Q: The target is a DUF664 domain-containing protein: MGVAEGDRGGFLGVGELIALARTAPEPRLVPDKRGVVHTAASNAAWCPAILARGDTLDDLWRFCVLQTLDDYASTLRWGGAQEAARVFAEEPAPTGAQQVDAALAALAEHLAERDGWEAPAWAGDPARTTTWYPDLLEMDRHEATHHGPKAFRRHGVFITHRALGRA

The starting design is an 89-residue minibinder: SIFDKIRREANDVVETDSIEDLEPKRIVRRFVELLADIIEAAGGLTDAQAAEYAAEVAEDAMNEFDDPDEKALFDRIKFKLKRLALENQ

In silico complex, binder last:
């Protein structure tokens, strides 16, 4: 129990892991796996439970909307635009937040326009409209309102283009 | 295995992220690989518990790193691991 007595959790602390990560050898290359694709519909299905536990709309922007963008980007990398469009093929069930429902429609239309596929009919549903500034600093609201991506502004979701850049 | 899935989530994030600097990507991927190895070796967690614990550690790492690129990558990984935990309950 000498030096090890301070390590009661059985795991390395975060600081130790950071230090190891900076010095560890290059990671083993793992071939990318194709397979089951997460979708707007599948991500949306978790949202009612997340809301029920008290998480915020900004948490749902990150969990549901931005994660769907990531799923699209991953599928695009492996299967091209036609395969990636399938991320939005199934209409998401209501999330419990009209803001998130509108944002998913906006995302589908934005990516369809950007990458040259046809947005599904559900993404054009006028009921998928709101007024929402997700995860946005006050200083960025004017830019989001006036210069944000057109599909998002059509659905009343106001973001900067940087919000979709993921860095 | 759940640990392979945890490693794949990190790899997918770093490979799809628009960050051009490879060093934050290498560090974050390595961190999650080491974390998955440690959780796997320790044993005693269900798949859902392992994914949730990994998500919690990713959040802690996000708060401990001072590099904005590393923090952003961990934030993305955290949400993928939270989804993975939900899927395995």
């Amino acid at each position: 129990m000498g030096v090890a007595e301070g390590d009661r959790g059985g795991f390395l602390g975060v600081g130790e892991l950071i230090a190891l990560a900076r010095t560890a050898p290059e990671p083993r290359l793992v071939p990318d796996k194709r397979g089951v694709v997460h979708t707007a519909a599948s991500n949306a299905a978790w949202c009612p439970a997340i809301l029920a536990r008290g998480d915020t709309l900004d948490d749902l922007w990150r969990f549901c909307v931005l994660q769907t963008l990531d799923d699209y980007a991953s599928t695009l990398r492996w299967g091209g635009a036609q395969e990636a469009a399938r991320v939005f093929a199934e209409e998401p069930a209501p999330t419990g937040a009209q803001q998130v429902d509108a944002a998913l429609a906006a995302l589908a239309e934005h990516l369809a326009e950007r990458d040259g596929w046809e947005a599904p009919a559900w993404a054009g549903d006028p009921a998928r409209t709101t007024t929402w500034y997700p995860d946005l600093l006050e200083m960025d609201r004017h830019e989001a309102t006036h210069h944000g991506p057109k599909a998002f502004r059509r659905h009343g979701v106001f973001i900067t283009h940087r919000a979709l850049g993921r860095a | 295995s759940i640990f392979d899935k945890i490693r794949r989530e990190a790899n997918d994030v770093v490979e799809t992220d628009s960050i051009e600097d490879l060093e934050p990507k290498r560090i974050v991927r390595r961190f999650v690989e080491l974390l998955a190895d440690i959780i796997e070796a320790a044993g005693g967690l269900t798949d859902a518990q392992a994914a949730e614990y990994a998500a919690e550690v990713a959040e802690d790492a996000m708060n401990e790193f001072d590099d904005p690129d590393e923090k952003a990558l961990f934030d993305r990984i955290k949400f993928k691991l939270k989804r993975l935990a939900l899927e395995n309950q």

How does it sit on the target?

A: Nothing here has been made or tested; structures and binding effects alike are computed. The binder has four helices. Helix 2 lays F31, L34, L35 and I38 over a hydrophobic patch that includes target F11, L17, I18 and A21, with helix 3 alongside. Helix 1 meets target D32, K33, S74 and R77. On helix 4, F79 and L86 lean on target F63, while R76, K80 and R83 face the acidic target pair D70 and D71.

Each mutant is compared with the parent sequence, meaning the best design so far, and only improvements carry forward.

Q: What does R30Y do?

A: Predicted affinity is about the same. On helix 2, tyrosine keeps the arginine's contacts with target A21 and A24 but trades E26 and P27 for P25. Binder R26 gains a hydrogen bond to the target A24 backbone while other contacts drop away, so gains and losses may cancel.

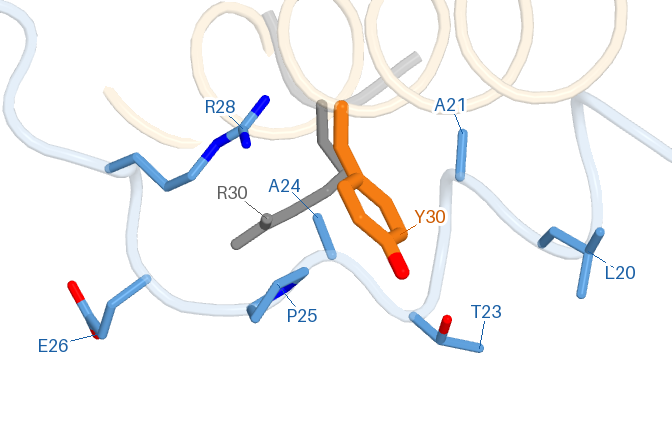
R30Y near target A21, A24, P25 and E26, with the old side chain gray, the new one orange and target residues blue. Throughout, dashed lines are the polar contacts of just the one model drawn; a bond that most other predictions lack is treated as absent in the text.

Q: And K80M, on helix 4?

A: This mutant is predicted to bind far worse. The lysine lies against target D70, forms a salt bridge with D71 and hydrogen-bonds through its backbone to Q67. Losing a positive charge beside two acids is a plausible cause, but the mutant cannot be placed reliably on the target, so its contacts are unknown.

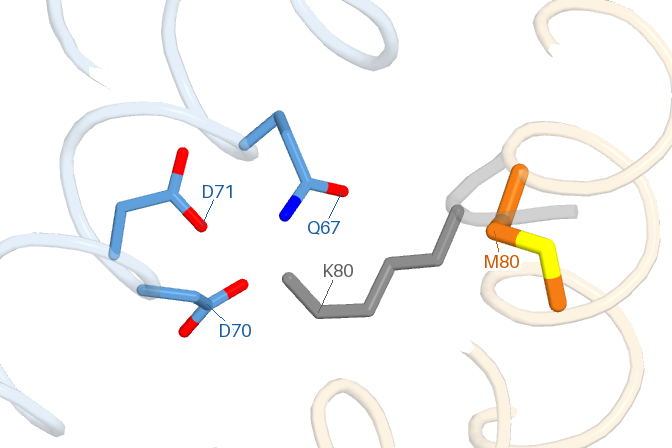
K80M beside target Q67, D70 and D71.

Q: How does I38R fare?

A: Binding is predicted to be essentially unchanged. The isoleucine on helix 2 touches target F11, L12 and L17, whereas arginine keeps only L12, and binder F31 picks up target V14. Arginine's long aliphatic stem may partly stand in for the hydrophobic side chain.

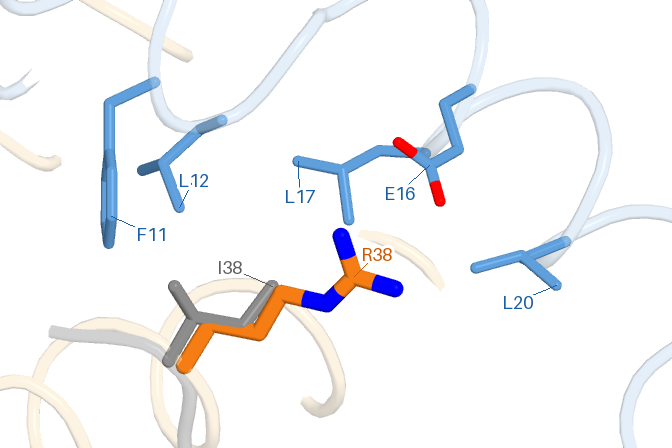
I38R with target F11, L12 and L17.

Q: What about S18N+L34W+L86V?

A: Predicted affinity decreases sharply. Binder loop position 18 loses its hydrogen bond to the target G165 backbone. On helix 2, W34 keeps target A21 but loses L20, and on helix 4, the shorter V86 keeps target W46 but loses F63. Both leucines may fit their sites better than the replacements do, but no single substitution can be blamed.

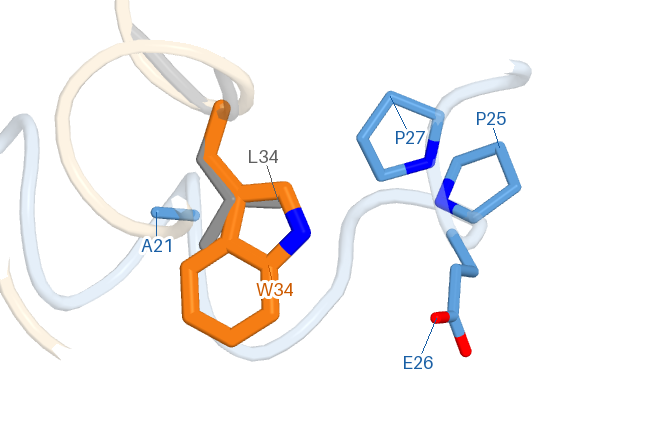
L34W near target A21, P25, E26 and P27, with the old binder laid onto the new pose.

Q: What happens with E33Y?

A: It is predicted to improve binding, and it joins the parent sequence. The glutamate on helix 2 touches only target P27. Tyrosine also reaches L29 and hydrogen-bonds to the V30 backbone, suggesting that a ring with a polar tip suits this target loop. Binder N11 gains a hydrogen bond to that backbone too, although binder K80 loses its salt bridge with target D71.

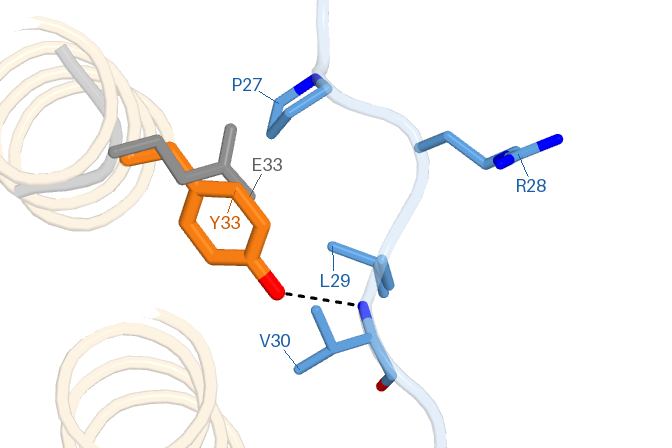
E33Y alongside target P27, R28, L29 and V30.

Q: And Y53I, on helix 3?

A: Expected affinity hardly moves. The tyrosine rests against target F11, while isoleucine only grazes target E5. Binder I38 and A42 lose F11 as well, which suggests that this parent sequence depends little on covering it.

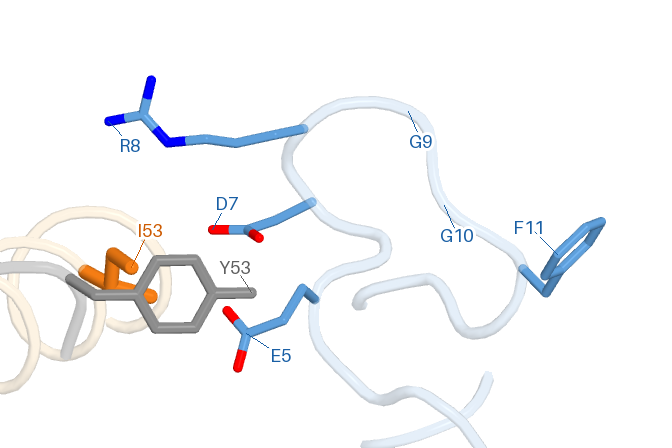
Y53I near target E5, G10 and F11.

Q: What is the effect of D12H?

A: The mutant is predicted to bind about as well as the parent sequence. There, the helix 1 aspartate now only brushes target S74 and R77. Histidine settles against S74 and hydrogen-bonds to it, but the closer contact brings no evident advantage.

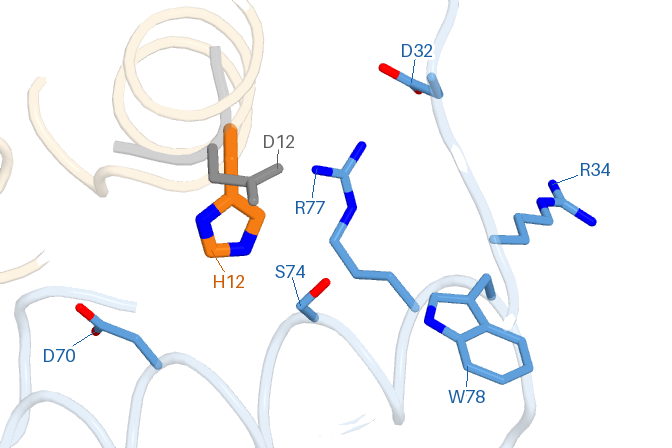
D12H among target D32, S74, R77 and W78.

Q: How about N11V, next door?

A: This substitution is expected to reduce affinity. The asparagine hydrogen-bonds to the target V30 backbone, which a valine side chain cannot do, and valine finds no lasting contact. Binder R29 and Y33 also lose target L29, despite gaining polar contacts nearby. The asparagine probably helps hold this target loop against the binder.

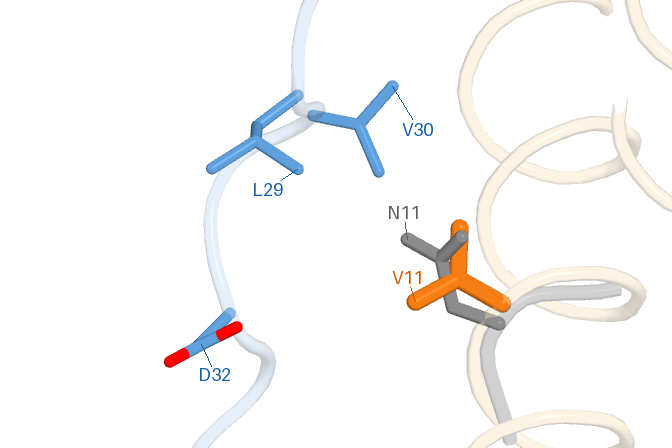
N11V beside target L29, V30 and D32.

Q: What does I27F do?

A: Predicted affinity increases, so F27 is carried forward with Y33. The isoleucine on helix 2 scarcely reaches target A21 and R22, whereas phenylalanine lies against both and against I18. The larger ring appears to cover more of this target helix, enough to outweigh a few contacts lost by binder R30 and K80.

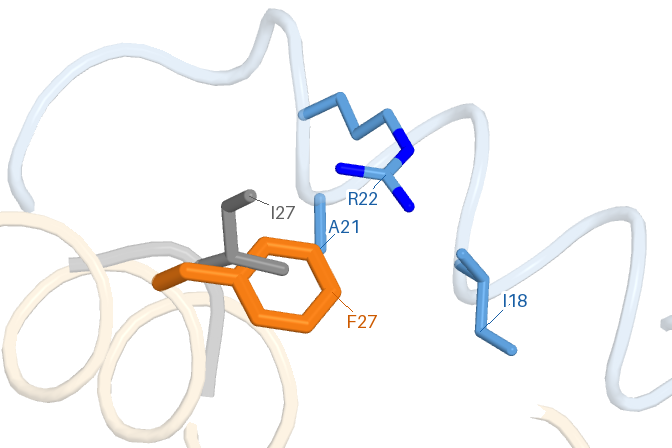
I27F with target I18, A21 and R22.

Q: And the charge reversal K5E?

A: It makes little difference to predicted binding. The lysine on helix 1 has no stable partner, and glutamate forms a salt bridge with target K33. Such pairs often yield little at a protein surface, where water competes for both charges, and that may apply here.

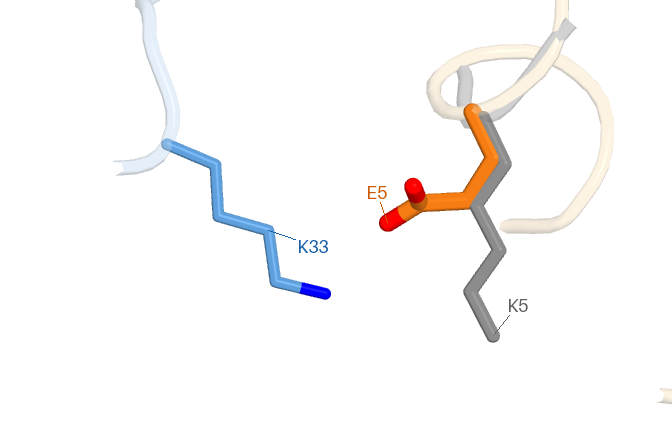
K5E and target K33.

Q: What comes of E87G?

A: The complex is predicted to be about as stable as before. Near the end of helix 4, the glutamate hydrogen-bonds to target H38 and rests on W46. Glycine retains only a glancing contact with W46, and binder R83 also loses its hydrogen bond to target H38, so these interactions seem dispensable.

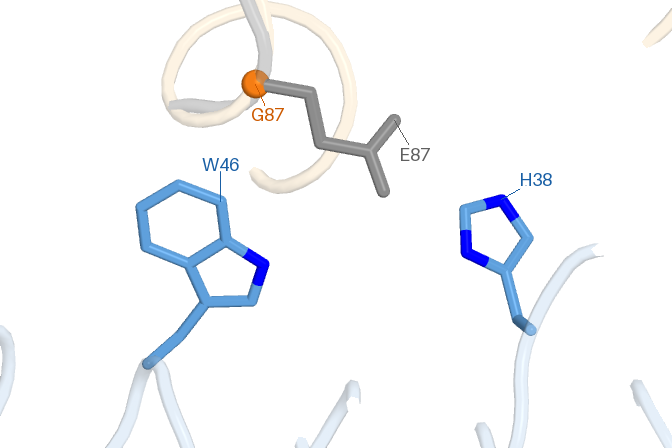
E87G near target H38 and W46.

Q: How does E64I compare?

A: Predicted affinity stays level. From helix 3, both side chains touch target V14 and I18. Isoleucine is more hydrophobic but reaches nothing new, and the glutamate's methylene groups may already supply what this spot can use.

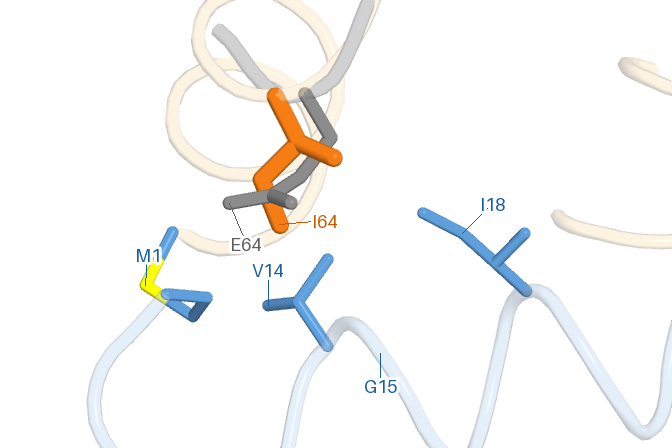
E64I beside target V14, G15 and I18.

Q: And D75E, on helix 4?

A: No real change in binding is predicted. Either acid forms a salt bridge with target R62. The longer glutamate also lies along that arginine, and binder I38 gains target L12, but the charge pairing is the same.

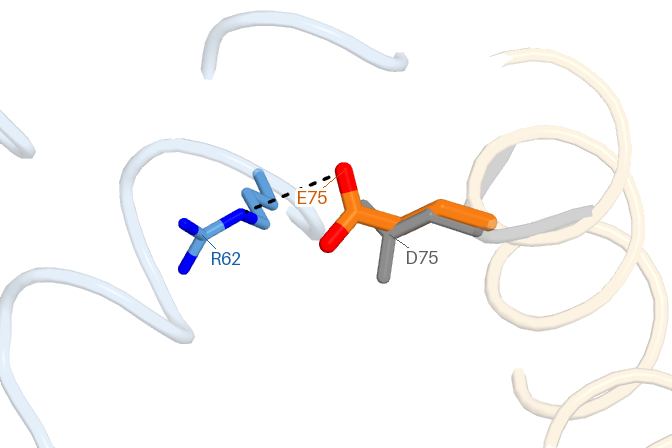
D75E with target R62.

Q: What about D17A?

A: It is predicted to leave binding much as it is. In the loop after helix 1, the aspartate only skims target R166, and alanine is just as loosely placed by target R166 and A167. There seems to be little interaction to lose.

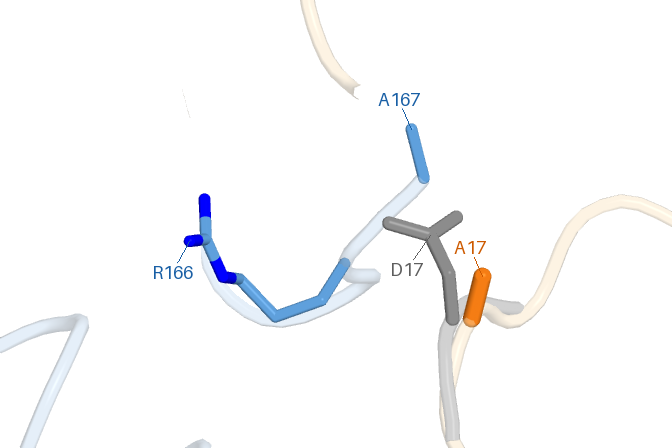
D17A near target R166 and A167.

Q: What does E15D do?

A: Affinity is expected to hold steady. The shorter acid on helix 1 keeps both the contact and the salt bridge with target R77. It also sits near the negative charge of target D32, with no apparent net penalty.

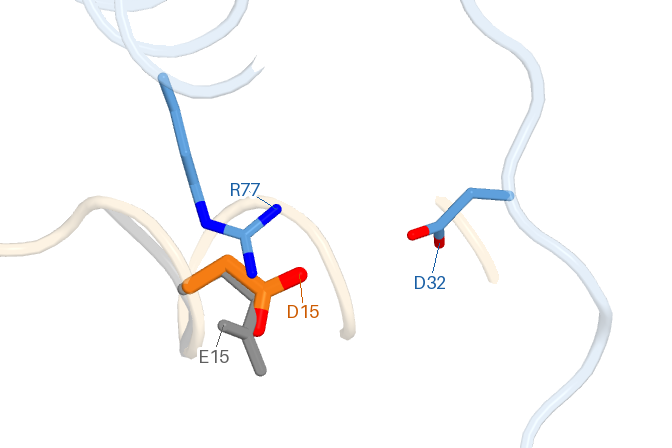
E15D with target D32 and R77.

Q: How does D17A+I38D+F79W fare?

A: The combination is predicted to stabilize the complex, and all three substitutions enter the parent sequence. On helix 4, tryptophan keeps the phenylalanine's contacts with target R62 and F63 and extends to D59. In the preceding parent, I38 has only faint contact with target F11, L12 and L17; aspartate sits against F11 and L12 and hydrogen-bonds to the L12 backbone. Binder A17 stays peripheral, and binder L34 loses target L17.

Since D17A alone is neutral, the broader ring, the new backbone hydrogen bond or both are the likelier causes, but their shares cannot be separated.

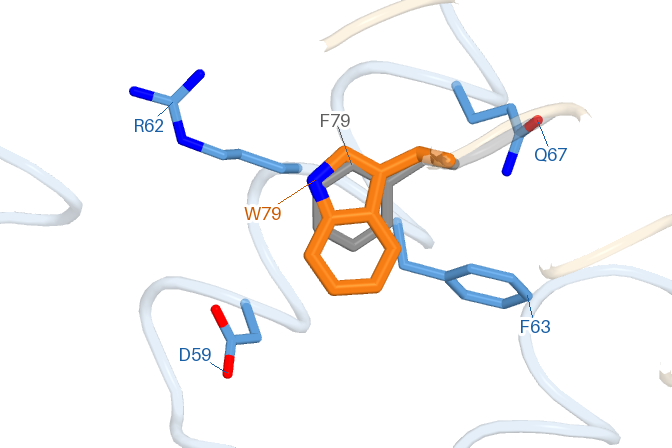
F79W among target D59, R62, F63 and Q67.

Q: What happens with E87L?

A: Predicted binding is comparable to that of the parent sequence. Leucine gives up the hydrogen bond to target H38 and only brushes H38 and W46. Binder L86 loses target I50, while the binder K80 backbone gains a hydrogen bond to target Q67. As with glycine, the position appears tolerant.

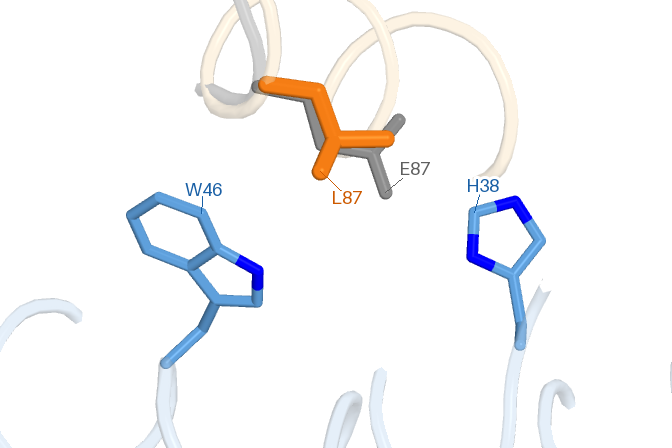
E87L beside target H38 and W46.

Q: And D75W?

A: There is no appreciable shift in predicted affinity. The salt bridge with target R62 gives way to a ring resting against the same residue. Aromatic rings can interact favorably with arginine, so one contact may replace the other.

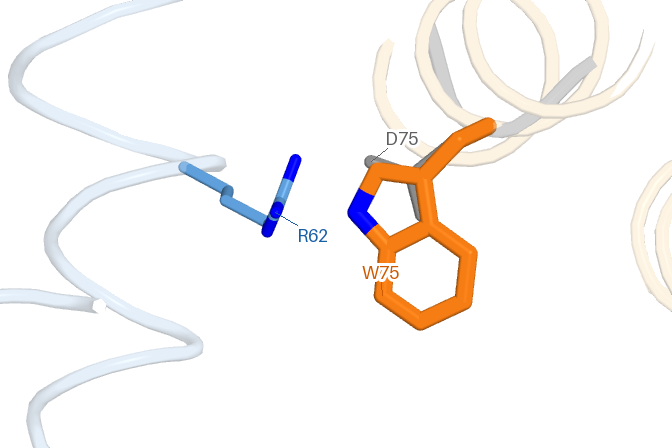
D75W next to target R62.

Q: Which design comes out best overall?

A: The one carrying D17A+I27F+E33Y+I38D+F79W, which is predicted to bind far better than the start and has a confidently modelled interface. Its sequence is: SIFDKIRREANDVVETASIEDLEPKRFVRRFVYLLADDIEAAGGLTDAQAAEYAAEVAEDAMNEFDDPDEKALFDRIKWKLKRLALENQ

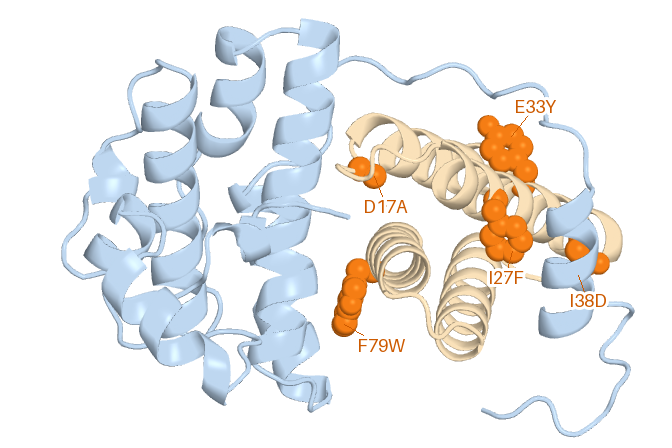
The whole final complex, with the target pale blue, the binder pale orange and side chains that differ from the start as orange spheres.

Q: So what does this target want from a binder?

A: The predictions favor aromatic side chains on helix 2: phenylalanine at 27 against target I18, A21 and R22, and tyrosine at 33 along the target loop from P27 to V30. They also favor side chains that hydrogen-bond to the backbone of target loops, as binder N11 and Y33 do at V30. Binder D38, bonded to the target L12 backbone, and W79, over target D59, R62 and F63, are supported only as part of a combination.

Around these, the best model keeps binder F31, L34 and L35 on the hydrophobic target helix, binder L86 against target W46 and F63, and binder R76 and R83 paired with target D70 and D71, though none of these is varied alone. Lysine is strongly favored over methionine at binder position 80. The contacts do not fully explain why, since its salt bridge disappears in a mutant predicted to bind better.

The changes to avoid, on these predictions, are K80M, N11V and the combination S18N+L34W+L86V. Binder positions 5, 12, 15, 17, 30, 53, 64, 75 and 87 tolerate the substitutions tried, and adding or removing a salt bridge at 5 or 75 does little for predicted affinity.